Substitutions in a nanobody against an HNH domain-containing protein

The target is an HNH domain-containing protein from Caudoviricetes.

Target sequence: MDVLPLRPGRRMPSAYRIALYWAGSDGGDDFSVDLFEPHCFRCRRGALTWASLERAHLVDRARGGTDFECNLAMLCSRCHRIMPSFGGEDADEAKNWVRPR

Starting nanobody, numbered sequentially rather than by an antibody scheme: EVQLVESGGGTVQPGGSLRLSCEVSGTGFTVAATGWDRQAPGKQRELVATIKINGKTDYADSVKGRFAISRDKDKNTVYLEMNNLKPEDTAVYYCDVKSVDRETARPSRSWGQGTQVTVSS

Backbone model:
Amino acid sequence: MDVLPLRPGRRMPSAYRIALYWAGSDGGDDFSVDLFEPHCFRCRRGALTWASLERAHLVDRARGGTDFECNLAMLCSRCHRIMPSFGGEDADEAKNWVRPR
Amino acid sequence: EVQLVESGGGTVQPGGSLRLSCEVSGTGFTVAATGWDRQAPGKQRELVATIKINGKTDYADSVKGRFAISRDKDKNTVYLEMNNLKPEDTAVYYCDVKSVDRETARPSRSWGQGTQVTVSS
Repeated sequence: MDVLPLRPGRRMPSAYRIALYWAGSDGGDDFSVDLFEPHCFRCRRGALTWASLERAHLVDRARGGTDFECNLAMLCSRCHRIMPSFGGEDADEAKNWVRPR
Repeated sequence: EVQLVESGGGTVQPGGSLRLSCEVSGTGFTVAATGWDRQAPGKQRELVATIKINGKTDYADSVKGRFAISRDKDKNTVYLEMNNLKPEDTAVYYCDVKSVDRETARPSRSWGQGTQVTVSS
């Protein structure tokens, strides 16, 4: 587990890197990401580019969340604003909240 | 930037087989999906098969069980194996590449020039 110690201020991956992670095999199928059609992971609203969406932590950084792609999702501003605060014990709940229906 | 080379078309008798190839080249993008569209005379272009970056495939109902799409990552080439061909499969087949620019994350779609597949007695 301690491959990690991430330091505060580590540069976050780009929107492209986050989307690629979840669209490829490494991210599994948790969010049904279509790399070609940028979209909010939760509400599925289309976007012109991945960079126009917000990078959201699944587990809040203040509650121990990392900046690795596996802890990041692409959300529109509305979904990001209403997203509950999740801690490390709630990681699966965070994914379920983001996961499309 | 995205460049496509299609091959494999031709004329076969009903029940025959063909394999189409699409080699994708260029830099600065990631291929999100590759597939094949076809257009018969007087008809609208239709999606035949697609394979996504994670390996998932999808097929038009009319070709399920007869066509198989696959990818060779080492050669950046996608293949469409077409078996049990029917006269209604006669069309121009276009390689259909969905790509995403690595810097801007902007999507772009490219088609090849097309290759004729003719199924006739």

Every structure here is a computed model of the complex, and every binding outcome is a prediction, not a measurement.

1. Would P107I, in the binder's CDR3, be a gain or a loss for binding to the target? Prediction: a large loss. P107 rests against the target's loop residues F36 and P38, and with isoleucine the binder cannot be placed reliably. Both side chains are nonpolar, so hydrophobicity alone seems insufficient. Proline's ring also restrains the backbone, which may hold CDR3 in shape. The starting design remains the running best.

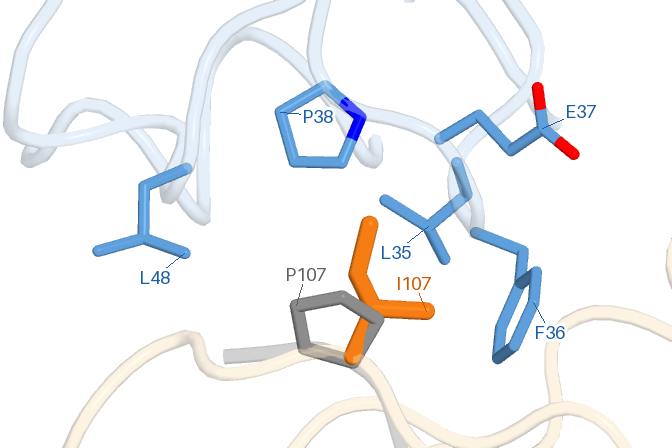
P107I is overlaid on the earlier pose near target F36 and P38, with the old side chain gray, the new one orange and target residues blue. Only one of the repeated predictions is pictured each time, with dashes for its possible hydrogen bonds; the discussion ignores those that don't recur across predictions.

2. Does R102P with P107V give this binder better affinity than the running best has? Prediction: no, much poorer affinity. These CDR3 residues originally meet the target's Y16 and its F36 and P38, respectively, but the variant has no dependable bound arrangement. Adding a backbone restraint at one point and releasing one at another could reshape the loop, though either substitution might be responsible.

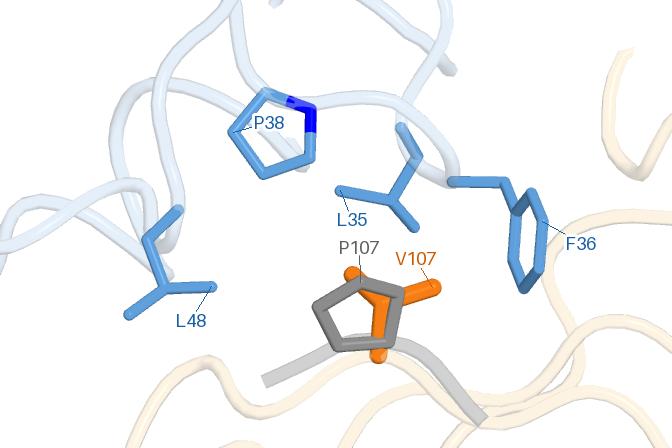
P107V is superimposed on the earlier pose beside target L35, F36, P38 and L48.

3. Does T30Y, in CDR1, sacrifice binding strength? Prediction: yes, a great deal of it. The binder's T30 lies against Y16 on a target helix and hydrogen-bonds to it. With tyrosine, the modeled complex becomes uncertain. Tyrosine still offers a hydroxyl, but at the far end of a bulky ring, probably too far out to do threonine's job.

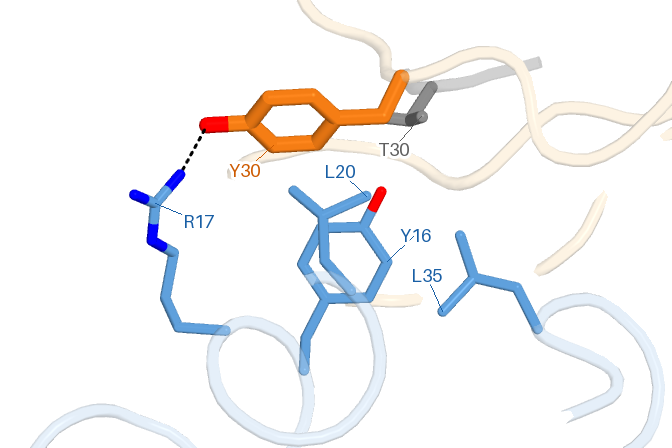
T30Y is shown with target Y16, R17, L20 and L35.

4. For binding to the target, is the V100A variant an upgrade or a downgrade? Prediction: a steep downgrade. V100, in CDR3, touches both Y16 and L35 of the target, whereas the alanine variant finds no convincing fit. Trimming away valine's branches plausibly leaves a hydrophobic gap between the target's helix and loop.

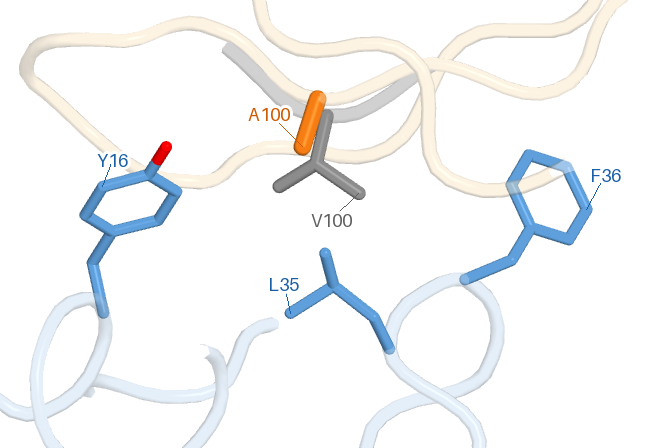
V100A is laid onto the earlier pose among target Y16, L35 and F36.

5. Is the A105K variant a stronger binder? Prediction: no, it is far weaker. The small A105 of CDR3 sits against the target's aromatic Y16 and W50. Once it becomes lysine, the binder's position is in doubt. A long, charged side chain may be hard to accommodate beside those rings.

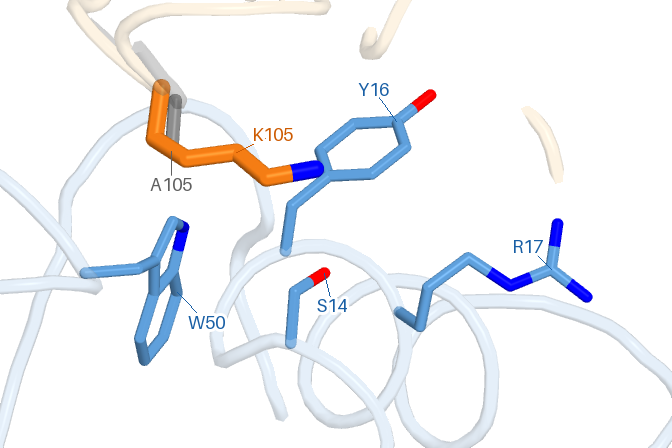
A105K is overlaid on the earlier pose with target S14, Y16, R17 and W50.

6. Would A105G, at the same position, be a gain or a loss for binding? Prediction: a gain. Alanine's packing against target Y16 and W50 gives way to a hydrogen bond between the backbones of G105 and W50. The binder's T104 also forms backbone hydrogen bonds with target W50 and A51, and its V100 reaches target F36. Lacking a side chain, glycine may let the main chains approach and pair, which would also fit lysine's poor showing. A105G is carried into the running best.

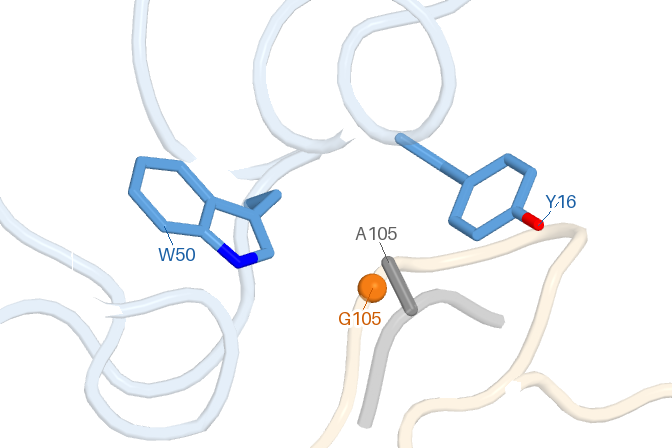
A105G appears beside target Y16 and W50.

7. Does R109Y, in CDR3, give better affinity than the running best has? Prediction: no, poorer affinity. Tyrosine lies against target F36, as arginine does, but the binder's V100 loses touch with that ring. Pairing aromatic rings is often favorable, yet here it brings no advantage. Arginine's flexibility or charge may matter, although the contacts do not settle this.

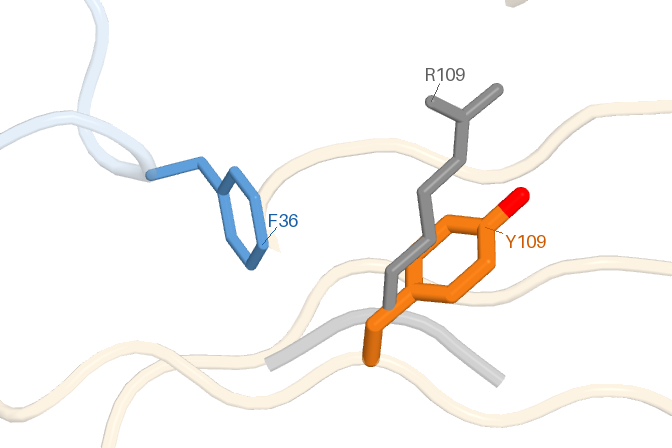
R109Y is shown next to target F36.

8. Do T30I and S99T together sacrifice binding strength? Prediction: yes, strength is sacrificed. In CDR1, I30 gives up threonine's hydrogen bond to target Y16 and only grazes Y16, L20 and L35. In CDR3, position 99 brushes target F36 before and after. The binder also loses V100's contact with F36 and G105's backbone bond to target W50. The missing hydroxyl at 30 is a reasonable suspect, but S99T may contribute.

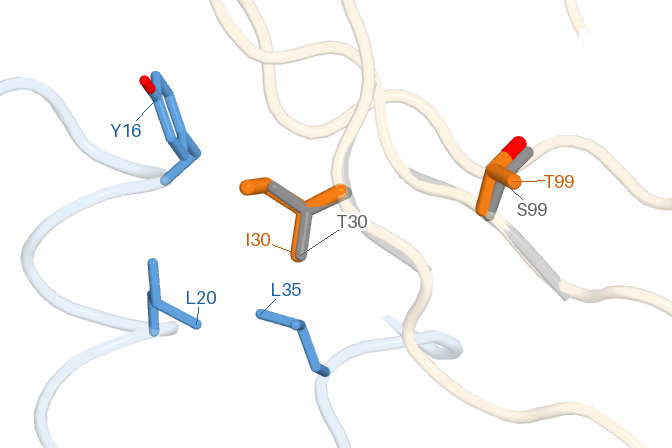
T30I and S99T are shown with target Y16, L20 and L35.

9. Is the T104S variant an upgrade or a downgrade for binding? Prediction: neither; a sideways move. This CDR3 residue keeps its backbone hydrogen bond to target A51 and drops the one to W50. Since it binds through its main chain, threonine's extra methyl group seems to matter little. The running best keeps T104.

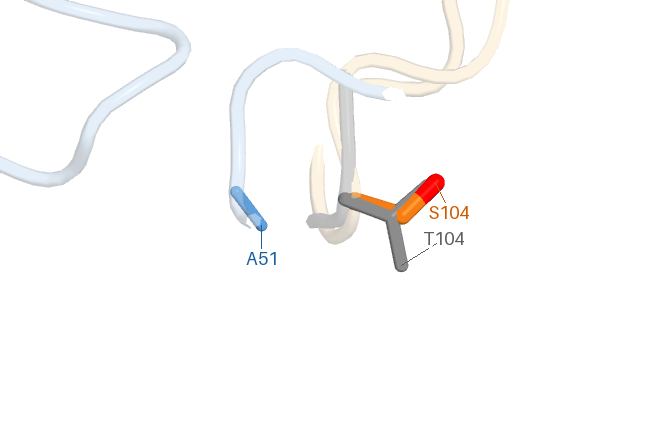
T104S appears beside target A51.

10. Is the P107M variant a stronger binder? Prediction: no, a much weaker one. Proline's fit against target F36 and P38 is replaced by a complex too uncertain to interpret. Flexible, unbranched methionine fares badly just as branched isoleucine does, which strengthens the inference that proline's compact ring or backbone restraint is what counts.

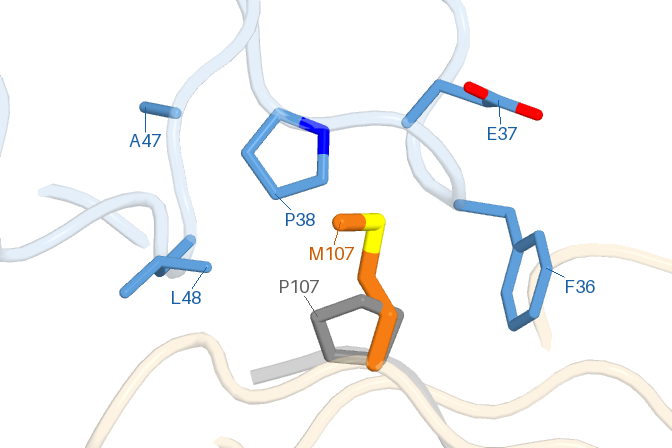
P107M is superimposed on the earlier pose near target F36, E37, P38 and L48.

11. Would R102S be a gain or a loss for binding? Prediction: a loss. Serine still contacts target Y16 from CDR3, while the binder's T104 loses its backbone bond to target W50. That bond disappears without a predicted cost in trial 9, so it is a weak explanation. More plausibly, arginine's long side chain covers the tyrosine ring better than serine can.

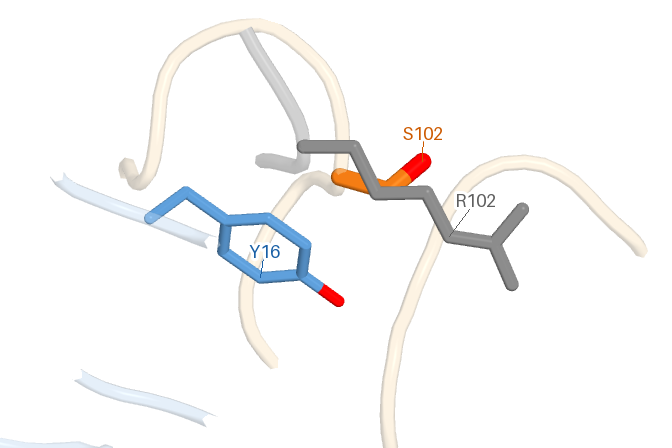
R102S is shown against target Y16.

12. Does K98S with S99F give better affinity than the running best has? Prediction: no, far poorer affinity. In CDR3, K98 leans on target F36 and S99 only skims it; the variant has no trustworthy placement. Shortening lysine removes a hydrocarbon stretch that can lie along a ring, and phenylalanine next door might crowd the loop. This trial cannot separate those effects.

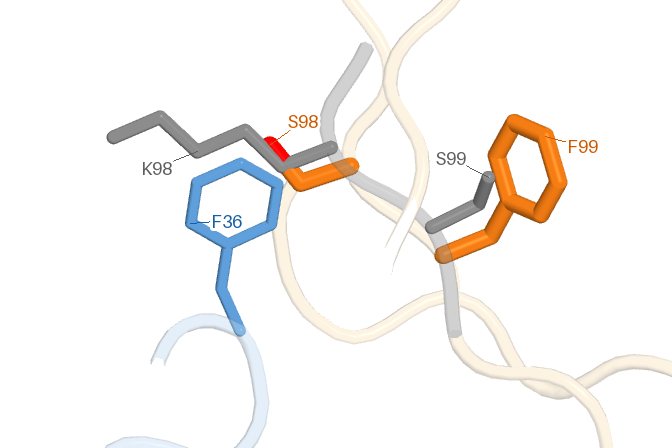
K98S and S99F are shown with target F36.

13. Does P107I sacrifice binding strength now that the binder carries G105? Prediction: yes, severely. As in trial 1, proline's contacts with target F36 and P38 give way to an unreliable model of the complex. Whatever freedom the nearby glycine adds, it apparently does not make isoleucine an acceptable replacement.

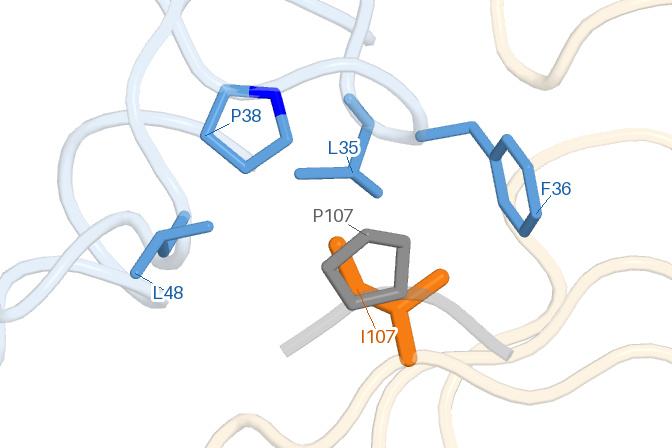
P107I appears among target L35, F36, P38 and L48.

14. Is the variant with K52N and K98I an upgrade or a downgrade for binding? Prediction: a major downgrade. K52, in CDR2, has only glancing contact with target D34, while K98 rests on target F36. After both substitutions, no clear binding geometry emerges. Each removes a positive charge near an acidic stretch of the target, and isoleucine also lacks lysine's reach, so either could be costly.

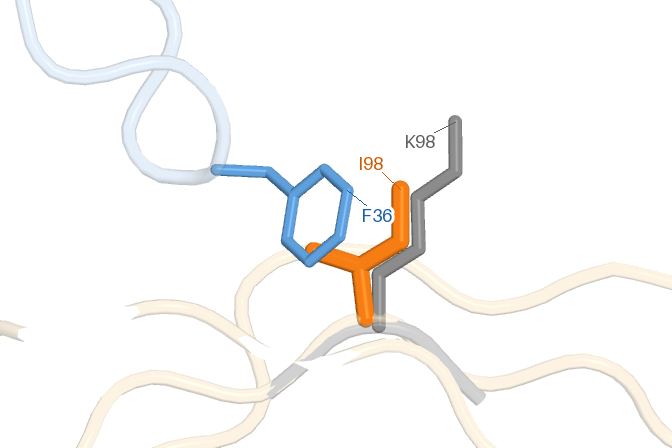
K98I is laid onto the earlier pose beside target F36.

15. Is the variant with K98R and D101T, both in CDR3, a stronger binder? Prediction: yes, much stronger. R98 keeps lysine's contact with target F36, and T101, like aspartate, hardly reaches target Y16. Elsewhere, the binder's T104 gains packing against target A51, while its V100 parts from F36. These modest shifts do not explain so large an effect. Arginine's flat guanidinium group may suit the aromatic ring, or removing a negative charge may help, but neither is tested alone. Both substitutions join the running best.

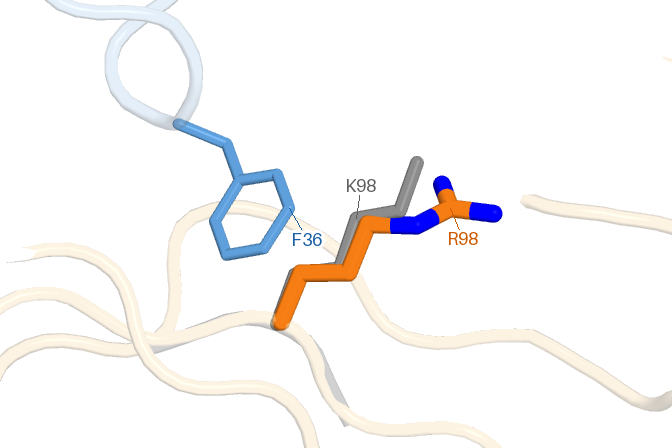
K98R is shown next to target F36.

16. Would I53M with G105N be a gain or a loss for binding? Prediction: a heavy loss. I53, in CDR2, sits against A23 on a target helix, and G105 bonds to the backbone of target W50. The variant cannot be positioned with any assurance. Restoring a side chain at 105 may obstruct the backbone pairing, in keeping with alanine and lysine there, although methionine could also fit poorly.

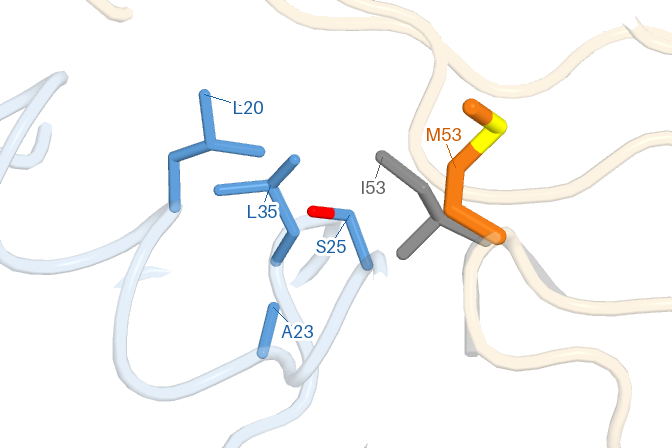
I53M is overlaid on the earlier pose with target L20, A23, S25 and L35.

17. Does P107T with S108N give better affinity than the running best has? Prediction: no, much poorer affinity. T107 retains contact with target F36 but not P38, and position 108 stays at the fringe of F36. Further along CDR3, T104 loses its backbone bonds to target W50 and A51, along with its packing on A51. This fits the idea that proline organizes the loop, though S108N may share the blame.

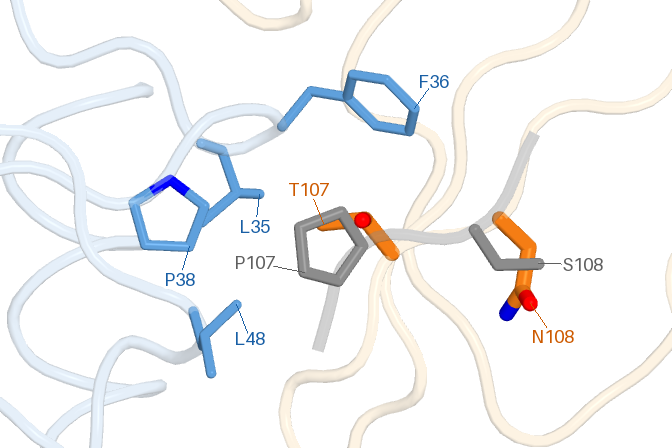
P107T and S108N are shown with target L35, F36, P38 and L48.

18. Do T101D and R109D together sacrifice binding strength? Prediction: yes, a large amount. The restored D101 remains marginal to target Y16, and D109 still meets target F36, but the binder's T104 loses its backbone bond to target W50 and its packing on A51. Both substitutions make CDR3 more negative, which may be unfavorable near the target's D34 and E37. Their separate costs are unknown.

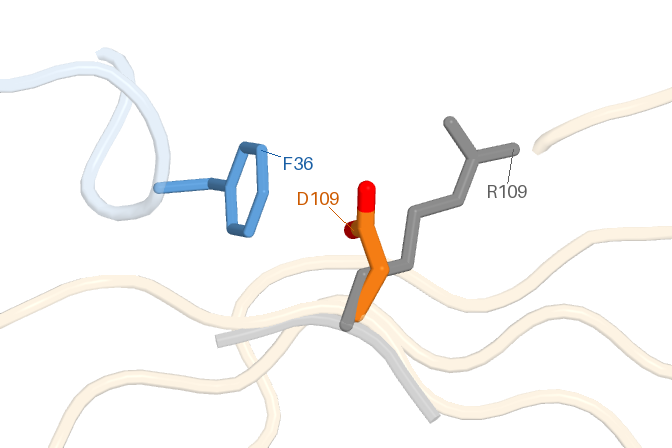
R109D appears beside target F36.

The best design overall comes from trial 15 and carries K98R, D101T and A105G. It is predicted to bind far better than the starting nanobody, with moderate confidence in its modeled interface.

Final sequence: EVQLVESGGGTVQPGGSLRLSCEVSGTGFTVAATGWDRQAPGKQRELVATIKINGKTDYADSVKGRFAISRDKDKNTVYLEMNNLKPEDTAVYYCDVRSVTRETGRPSRSWGQGTQVTVSS

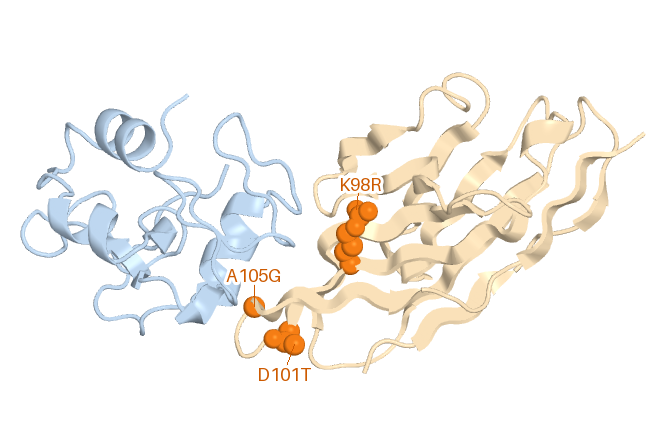
The whole final complex shows the target in pale blue and the binder in pale orange, with orange spheres marking K98R, D101T and A105G.

What, then, does this target want from a binder? The predictions favor one that covers the target's Y16 and its loop residues L35, F36 and P38, while pairing with its backbone at W50 and A51. CDR3 does most of this work. Around target F36, the favored binder residues are proline at 107 and long, positive side chains at 98 and 109, with R98 supported only in combination with T101. Around target Y16, they are a small hydrogen-bonding threonine at 30, a branched hydrophobic valine at 100 and a long arginine at 102. For backbone pairing, they are glycine at 105 and either threonine or serine at 104. The binder's A32, I53, N54 and R106 complete the interface, but none is tested alone.

The predictions argue against replacing P107, putting a bulky side chain at 30 or 105, shortening 100 or 102, placing tyrosine at 109, or making 101 and 109 acidic together. In these models, preserving the shape of CDR3 and letting its backbone reach the target appears to matter more than adding hydrophobic bulk.